A tyrosine on one helix of the target, an HPt domain-containing protein from Bacteroidota, sat where all three binding loops of a nanobody met. Every structure and outcome described here was computed, and none has been tested in the lab.

The target: MNSGANHNHFAFSHPFNDQYINELYDNDPILIDETFGDVIREYSPMLQDVFVCYRAGDIRALRSAIHRIKPLLGYVGLTSIQSECQQFESNCERDVFPSLHDDFATLSANLTSAKALIEGEKARLEAFLNSR

The starting nanobody, numbered sequentially rather than by an antibody scheme: QVQLQESGGGLVQAGGSLRLSCAASGTLSDYSILGWYRQAPGKEREFVATIFGFGIKRYADSVKGRFTISRDNAKNTVYLQMNSLKPEDTAVYYCAVKQFSGGVGGSVPTYWGQGTQVTVSS

Backbone model:
Amino acid sequence: MNSGANHNHFAFSHPFNDQYINELYDNDPILIDETFGDVIREYSPMLQDVFVCYRAGDIRALRSAIHRIKPLLGYVGLTSIQSECQQFESNCERDVFPSLHDDFATLSANLTSAKALIEGEKARLEAFLNSR
Amino acid sequence: QVQLQESGGGLVQAGGSLRLSCAASGTLSDYSILGWYRQAPGKEREFVATIFGFGIKRYADSVKGRFTISRDNAKNTVYLQMNSLKPEDTAVYYCAVKQFSGGVGGSVPTYWGQGTQVTVSS
Repeated sequence: MNSGANHNHFAFSHPFNDQYINELYDNDPILIDETFGDVIREYSPMLQDVFVCYRAGDIRALRSAIHRIKPLLGYVGLTSIQSECQQFESNCERDVFPSLHDDFATLSANLTSAKALIEGEKARLEAFLNSR
Repeated sequence: QVQLQESGGGLVQAGGSLRLSCAASGTLSDYSILGWYRQAPGKEREFVATIFGFGIKRYADSVKGRFTISRDNAKNTVYLQMNSLKPEDTAVYYCAVKQFSGGVGGSVPTYWGQGTQVTVSS
């Protein structure tokens, strides 16, 4: 499969925000690859904490856990999921758990899927970097 | 707007150490990415080190093991500890911040300091 086979160019695929990533890292794919690796390592413990806080029913702790994981999504250019985190934080400030369950179900599904997306895109970037 | 002021540069013998500081003024997001870059005479500016809002650190291969970046959020200051300096580390060192809000995307403006000279003699 030759999709993305331009040896001088790598484009981050949907749902990654390619323009945002390249602006953030000044078009430095080696730095991007290293940063994706660091994010992957930090992501699982932070995601676990989100679910722990949710199961405990502690809205304040849940908001804090979402606040902590949100920047990791930005660093890897998953800006739509980052935006969902921001909206959920705002909802935590004014709502109580029964009204938050549907919002959390949607957000937590997206957060859970994100790790595999990040890993897959890092692997694509590494393959590109190795073929240069 | 963010204003950055570097300090701590100077002349040092090979093998020596220097500590650079960069103080930020103005509004700085807790999630902003702070970094050090350098530009040697006749060369393009190159990446040295970055530190992310949660303390994740990144180094150029040429400085790994010799340089350490750190951040003091209470003082809005980033540091670069430079050990085992070599003549090829001679450059103007720039502090930079990408004002990353941790929120919805858009432009990620970069603010630069004026630079501090580091000269490593043989």

That tyrosine was Tyr75, flanked on the target by Tyr20, Leu24, Tyr25 and Pro71, with an acidic strip of Glu34, Asp38 and Glu42 to one side. Each mutant was built on the best nanobody so far, the template, and compared with it.

The first mutant put leucine in place of Arg58 in CDR2 and threonine in place of Gly106 in CDR3, and scored below the template. Arg58 had formed salt bridges with the target's Glu34 and Asp38, which leucine cannot do. That may have mattered, but the mutant had no reliable pose to inspect.

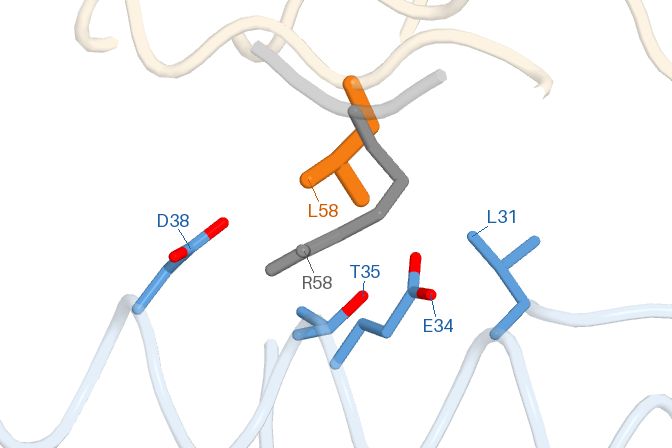
Leucine (orange) in place of Arg58 (gray), with target Leu31, Glu34 and Asp38 (blue). Each close-up shows one of several predicted models, with close polar atoms joined by dashes; a bond that most other predictions lack is treated as absent in the text.

Methionine in place of both Tyr31 (CDR1) and Arg58, with serine in place of Val104 (CDR3), scored far below the template. Besides Arg58's salt bridges, the old side chains had supplied packing against target Pro71 and Ser83. The new contacts were too uncertain to read.

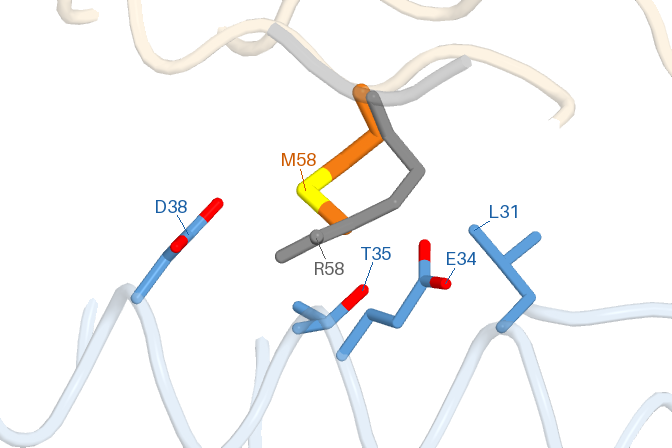
Methionine in place of Arg58, near target Glu34 and Asp38.

With lysine in place of Phe52 (CDR2) and asparagine in place of Gly106, the nanobody scored below the template. Phe52 had rested against target Tyr25, Thr35 and Tyr75. A charge may be unwelcome among those rings, though no dependable pose confirmed it.

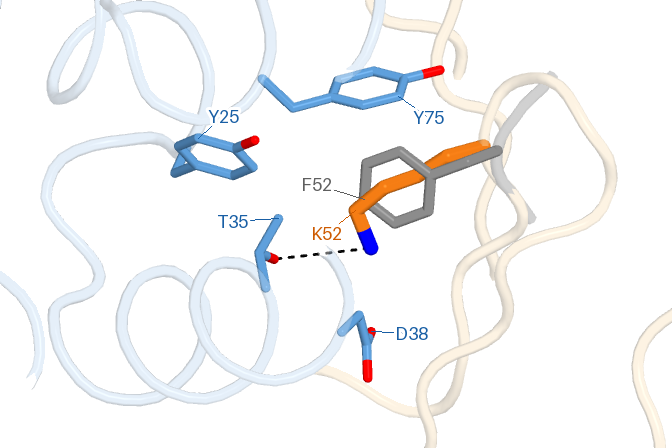
Lysine in place of Phe52, beside target Tyr25, Thr35 and Tyr75.

Leucine in place of Tyr31, methionine in place of Phe100 (CDR3) and glutamine in place of Val104 scored about level with the template. Leu31 still leaned on target Pro71 but lost the backbone hydrogen bond to Tyr75. Met100 kept the ring's packing with target Tyr20, Leu24 and Tyr75, though not Pro71 or Gly74, and Gln104 only grazed the surface. Neither aromatic ring seemed essential.

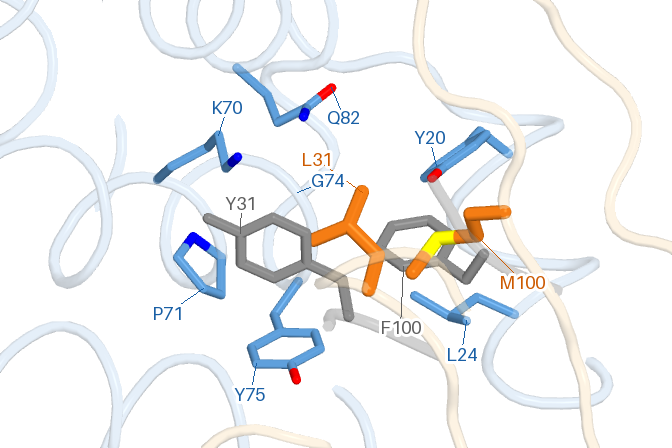
Methionine in place of Phe100 and leucine in place of Tyr31 by target Pro71 and Tyr75, with the old binder overlaid on the new pose.

Three CDR2 edits, serine in place of both Thr50 and Arg58 and glycine in place of Tyr59, scored far below the template. Only Arg58 had made substantial contact. Losing its reach, or loosening the backbone with glycine, could have been responsible, but the pose was unresolved.

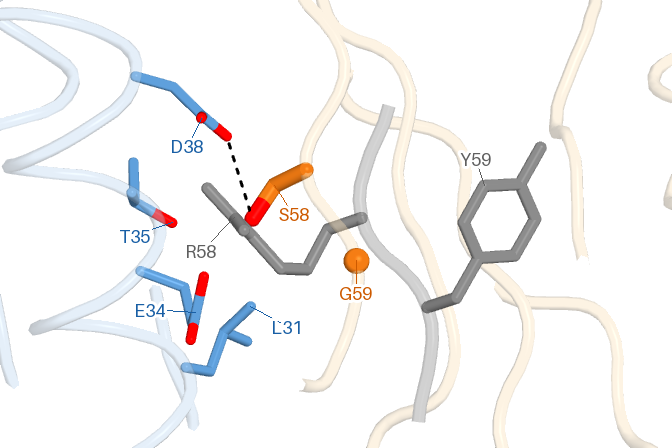
Serine in place of Arg58 and glycine in place of Tyr59, near target Leu31 and Glu34.

A mutant with phenylalanine in place of Tyr31, proline in place of Phe52 and tyrosine in place of Phe100 scored below the template. All three positions had contacted target Tyr75. Proline, which constrains the backbone, was a plausible cause, although there was no trustworthy pose to check.

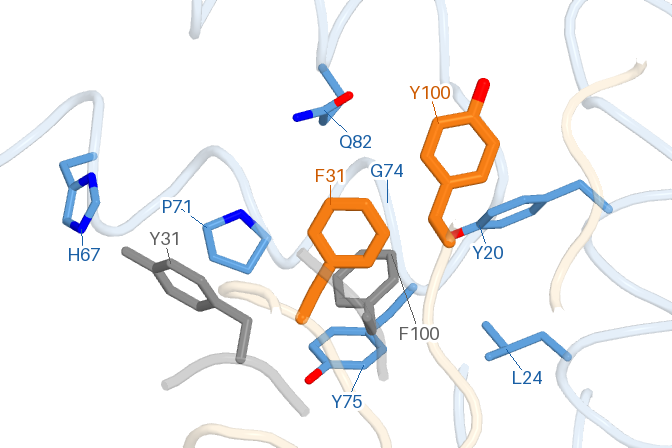
Phenylalanine in place of Tyr31 and tyrosine in place of Phe100, around target Pro71 and Tyr75.

Leucine in place of Tyr59 and arginine in place of Gly103 (CDR3) scored roughly even with the template. The old residues had only brushed the target and the new ones made no lasting contact, suggesting that both positions were peripheral.

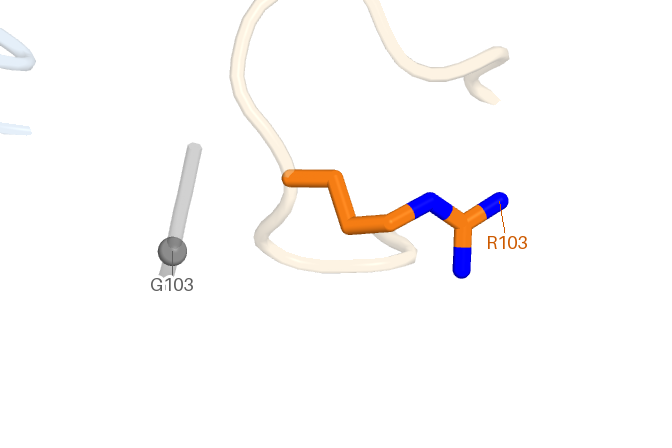
Arginine in place of Gly103, with the old binder overlaid on the new pose and no target residue close enough to draw.

Aspartate in place of Tyr31, with leucine in place of Gly53 and tyrosine in place of Phe54 in CDR2, scored above the template. Asp31 preserved the contacts with target Pro71 and Tyr75. Leu53 kept glycine's backbone hydrogen bond to Tyr75 and added nonpolar packing against Pro71. Tyr54 traded target Pro71 for Met46 and Leu72 and hydrogen-bonded to the backbone of Arg68, a bond phenylalanine's side chain cannot make. The CDR2 gains probably helped, and all three edits were carried forward.

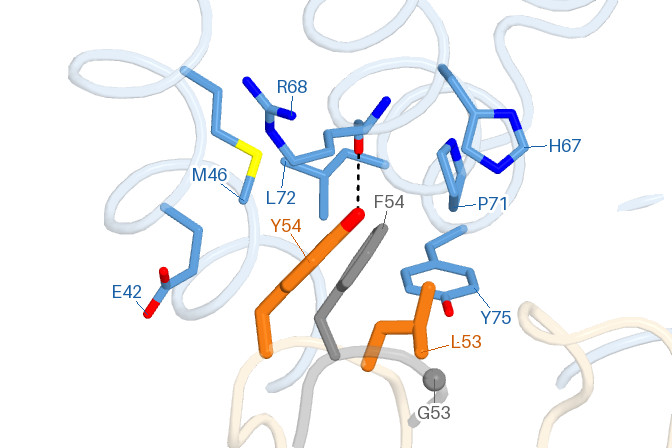
Tyrosine in place of Phe54 and leucine in place of Gly53, among target Met46, Arg68, Pro71 and Leu72.

Next, threonine in place of Phe100 and proline in place of Gly106 scored above the new template. Thr100 gave up most of the ring's packing against target Tyr20, Leu24 and Tyr75, and Pro106 made only glancing contact, while the nanobody's Lys98 regained a hydrogen bond to the backbone of target Glu23. These contacts hardly explained the gain; perhaps proline steadied the loop. Both edits were kept.

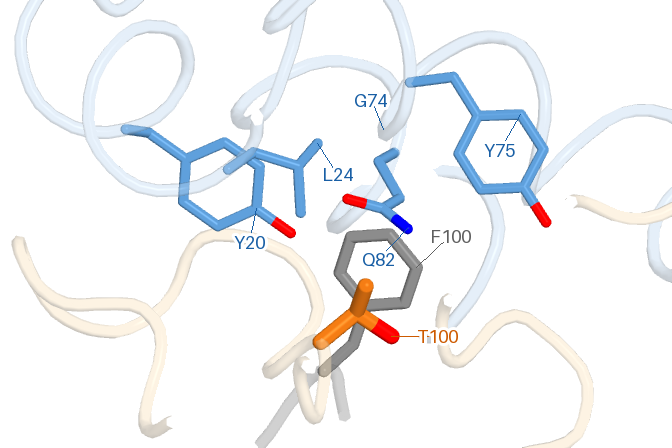
Threonine in place of Phe100, facing target Tyr20, Leu24 and Tyr75.

Arginine in place of Asp31, with threonine in place of Gly103 and tyrosine in place of Gly105 in CDR3, scored far below the template. Asp31 had fitted against target Pro71 and Tyr75, while the glycines had skimmed the surface. Crowding or lost loop flexibility were possible causes, but the mutant could not be placed with confidence.

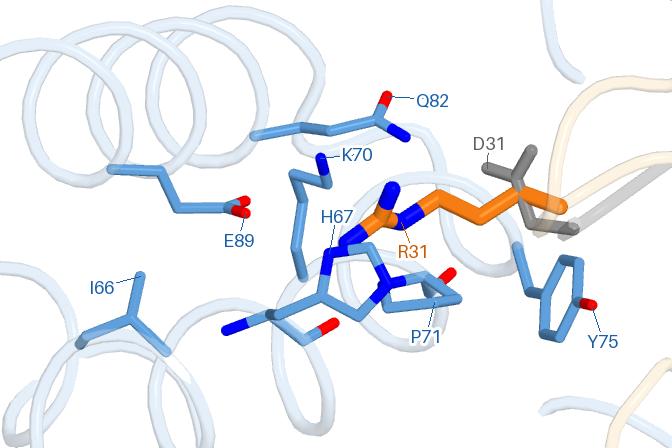
Arginine in place of Asp31 near target Lys70, Pro71 and Tyr75, with the mutant overlaid on the template's pose.

With leucine in place of Phe52, threonine in place of Lys57 (CDR2) and lysine in place of Pro109 (CDR3), the nanobody scored far above the template. Leu52 held on to target Tyr75 but left Tyr25 and Thr35. Thr57 just reached target Asp38, and Lys109 found no steady partner. Meanwhile the nanobody's Ile33 gained packing against target Tyr25, and its Pro106 against Thr79. The smaller leucine may have let the loops settle, though no edit was tested alone. All three joined the template.

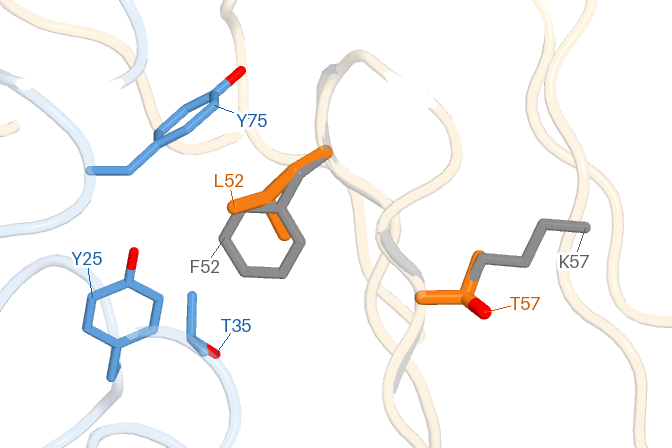
Leucine in place of Phe52 and threonine in place of Lys57, with target Tyr25, Thr35 and Tyr75.

Phenylalanine in place of Ile33 (CDR1), lysine in place of Leu53 and histidine in place of Tyr54 scored far below the template. Phe33 kept the same partners, but Lys53 lost both the packing against target Pro71 and the backbone bond to Tyr75. His54 turned to those two residues, abandoning target Glu42, Met46, Arg68 and Leu72. The CDR2 losses looked the likelier cause.

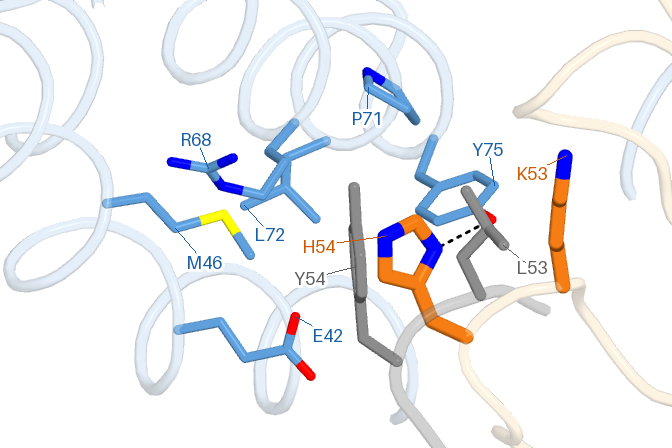
Histidine in place of Tyr54 and lysine in place of Leu53, near target Met46, Pro71 and Tyr75.

Alanine in place of Leu53, asparagine in place of Arg58 and glycine in place of Pro106 scored about on par with the template, which was retained. Ala53 preserved the backbone bond to target Tyr75, while Gly106 lost proline's packing. Asn58 gave up the salt bridges yet still lay against target Leu31 and hydrogen-bonded to Asp38. A neutral polar contact could apparently stand in for the charge here.

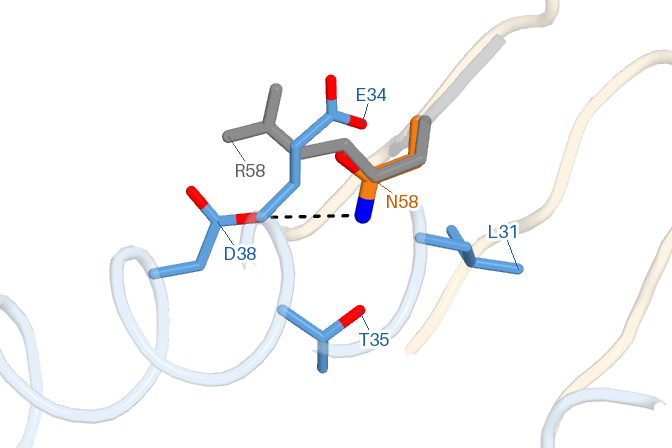
Asparagine in place of Arg58, beside target Leu31, Glu34 and Asp38.

A mutant carrying phenylalanine in place of Leu53, threonine in place of Tyr54 and valine in place of Pro106 scored far below the template. Phe53 kept the backbone bond but not leucine's packing, and Val106 slipped off target Thr79. Thr54 seemed too short to reach target Met46 or the Arg68 backbone.

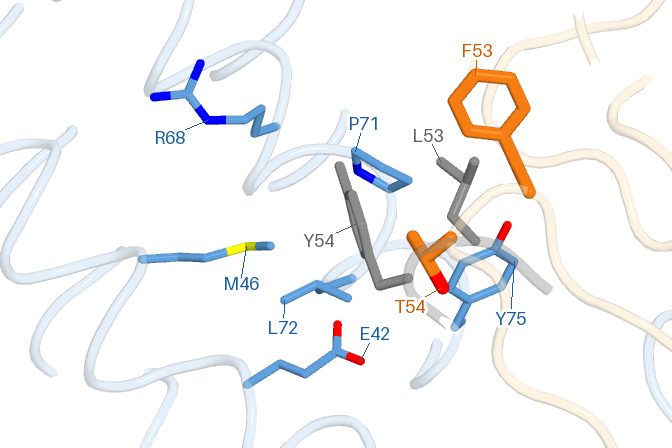
Threonine in place of Tyr54 and phenylalanine in place of Leu53, near target Met46, Arg68 and Pro71.

Arginine in place of Leu52, with phenylalanine in place of Ser107 and leucine in place of Val108 in CDR3, scored far below the template. Arg52 gained a salt bridge with target Glu42, and Phe107 made no stable contact. However, Leu108 lost the backbone bond to target Glu23, and the nanobody's Asp31 and Leu53 lost theirs to Tyr75. The new charge pair apparently could not compensate.

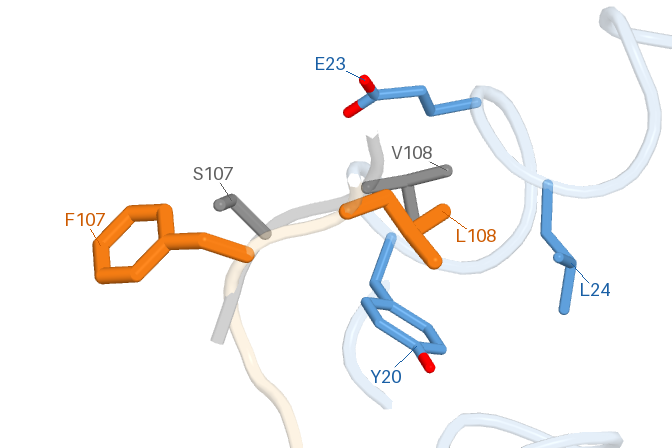
Leucine in place of Val108 and phenylalanine in place of Ser107, by target Tyr20, Glu23 and Leu24.

With serine in place of Asp31, threonine in place of Ile33 and aspartate in place of Ser107, the nanobody scored far below the template. Ser31 and Thr33 found new hydrogen bonds, but Thr33 left target Tyr75 and Asp107 had no steady partner. The pose shifted, and the nanobody's Arg58 lost its salt bridge to target Asp38. Ile33's hydrophobic bulk may have helped hold the earlier orientation.

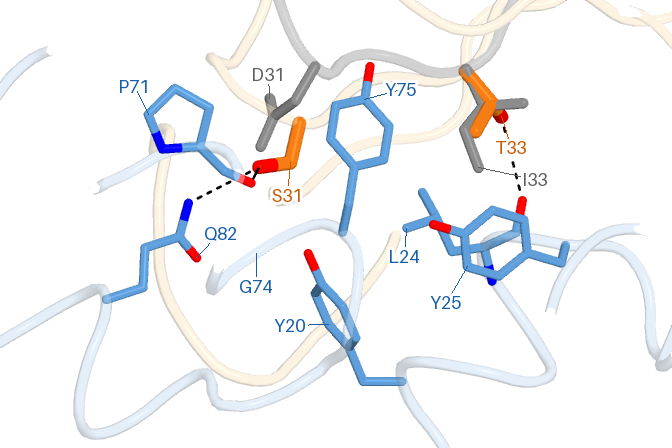
Serine in place of Asp31 and threonine in place of Ile33 by target Leu24, Pro71 and Tyr75, with the old binder overlaid on the new pose.

Leucine in place of Asp31 and tyrosine in place of Ile56 (CDR2) scored far below the template. Leu31 lay against target Pro71 and Gly74 without the backbone bond to Tyr75. Tyr56 spread across target Asp38 and Glu42, and the nanobody's Arg58 swapped its bridge from Asp38 to target Asp28. Since Leu31 had been tolerated earlier, crowding by the tyrosine was a reasonable suspect, though the template had changed in between.

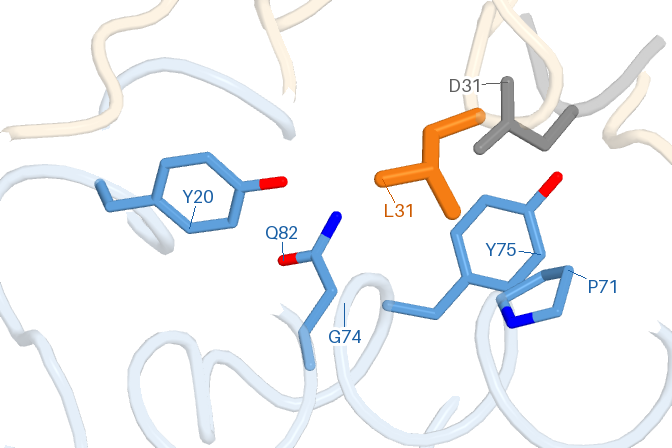
Leucine in place of Asp31, near target Pro71, Gly74 and Tyr75.

The best nanobody overall carried Asp31, Leu52, Leu53, Tyr54, Thr57, Thr100, Pro106 and Lys109. It scored far above the starting design, with a confidently predicted interface.

Its sequence: QVQLQESGGGLVQAGGSLRLSCAASGTLSDDSILGWYRQAPGKEREFVATILLYGITRYADSVKGRFTISRDNAKNTVYLQMNSLKPEDTAVYYCAVKQTSGGVGPSVKTYWGQGTQVTVSS

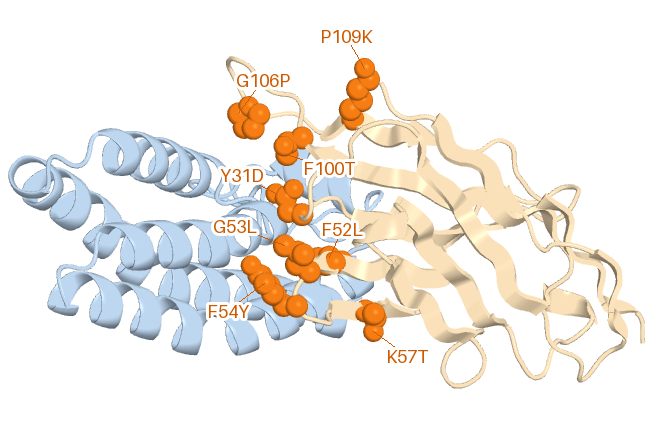
The final complex, with the target pale blue, the nanobody pale orange and the side chains changed from the start as orange spheres.

The predictions favored a binder that surrounded target Tyr75, with backbone hydrogen bonds from binder positions 31 and 53 and medium-sized hydrophobic side chains at 33 and 52. Aspartate suited position 31, leucine or alanine served at 53, and tyrosine at 54 reached target Met46, Leu72 and the Arg68 backbone. At position 58 they favored a side chain able to bond with target Asp38, either arginine or asparagine. In CDR3, Lys98 paired with target Asp26, while Val108 covered target Tyr20, Glu23 and Leu24.

Because edits always came in groups, the warnings were less certain. The predictions disfavored mutants with a positive charge at binder positions 31, 52 or 53, proline at 52, a shorter residue at 54, a bulky ring at 56, or a nonpolar or very small side chain at 58. They also went against mutants that picked up new polar contacts while giving up much of the close fit around the target's Pro71 and Tyr75.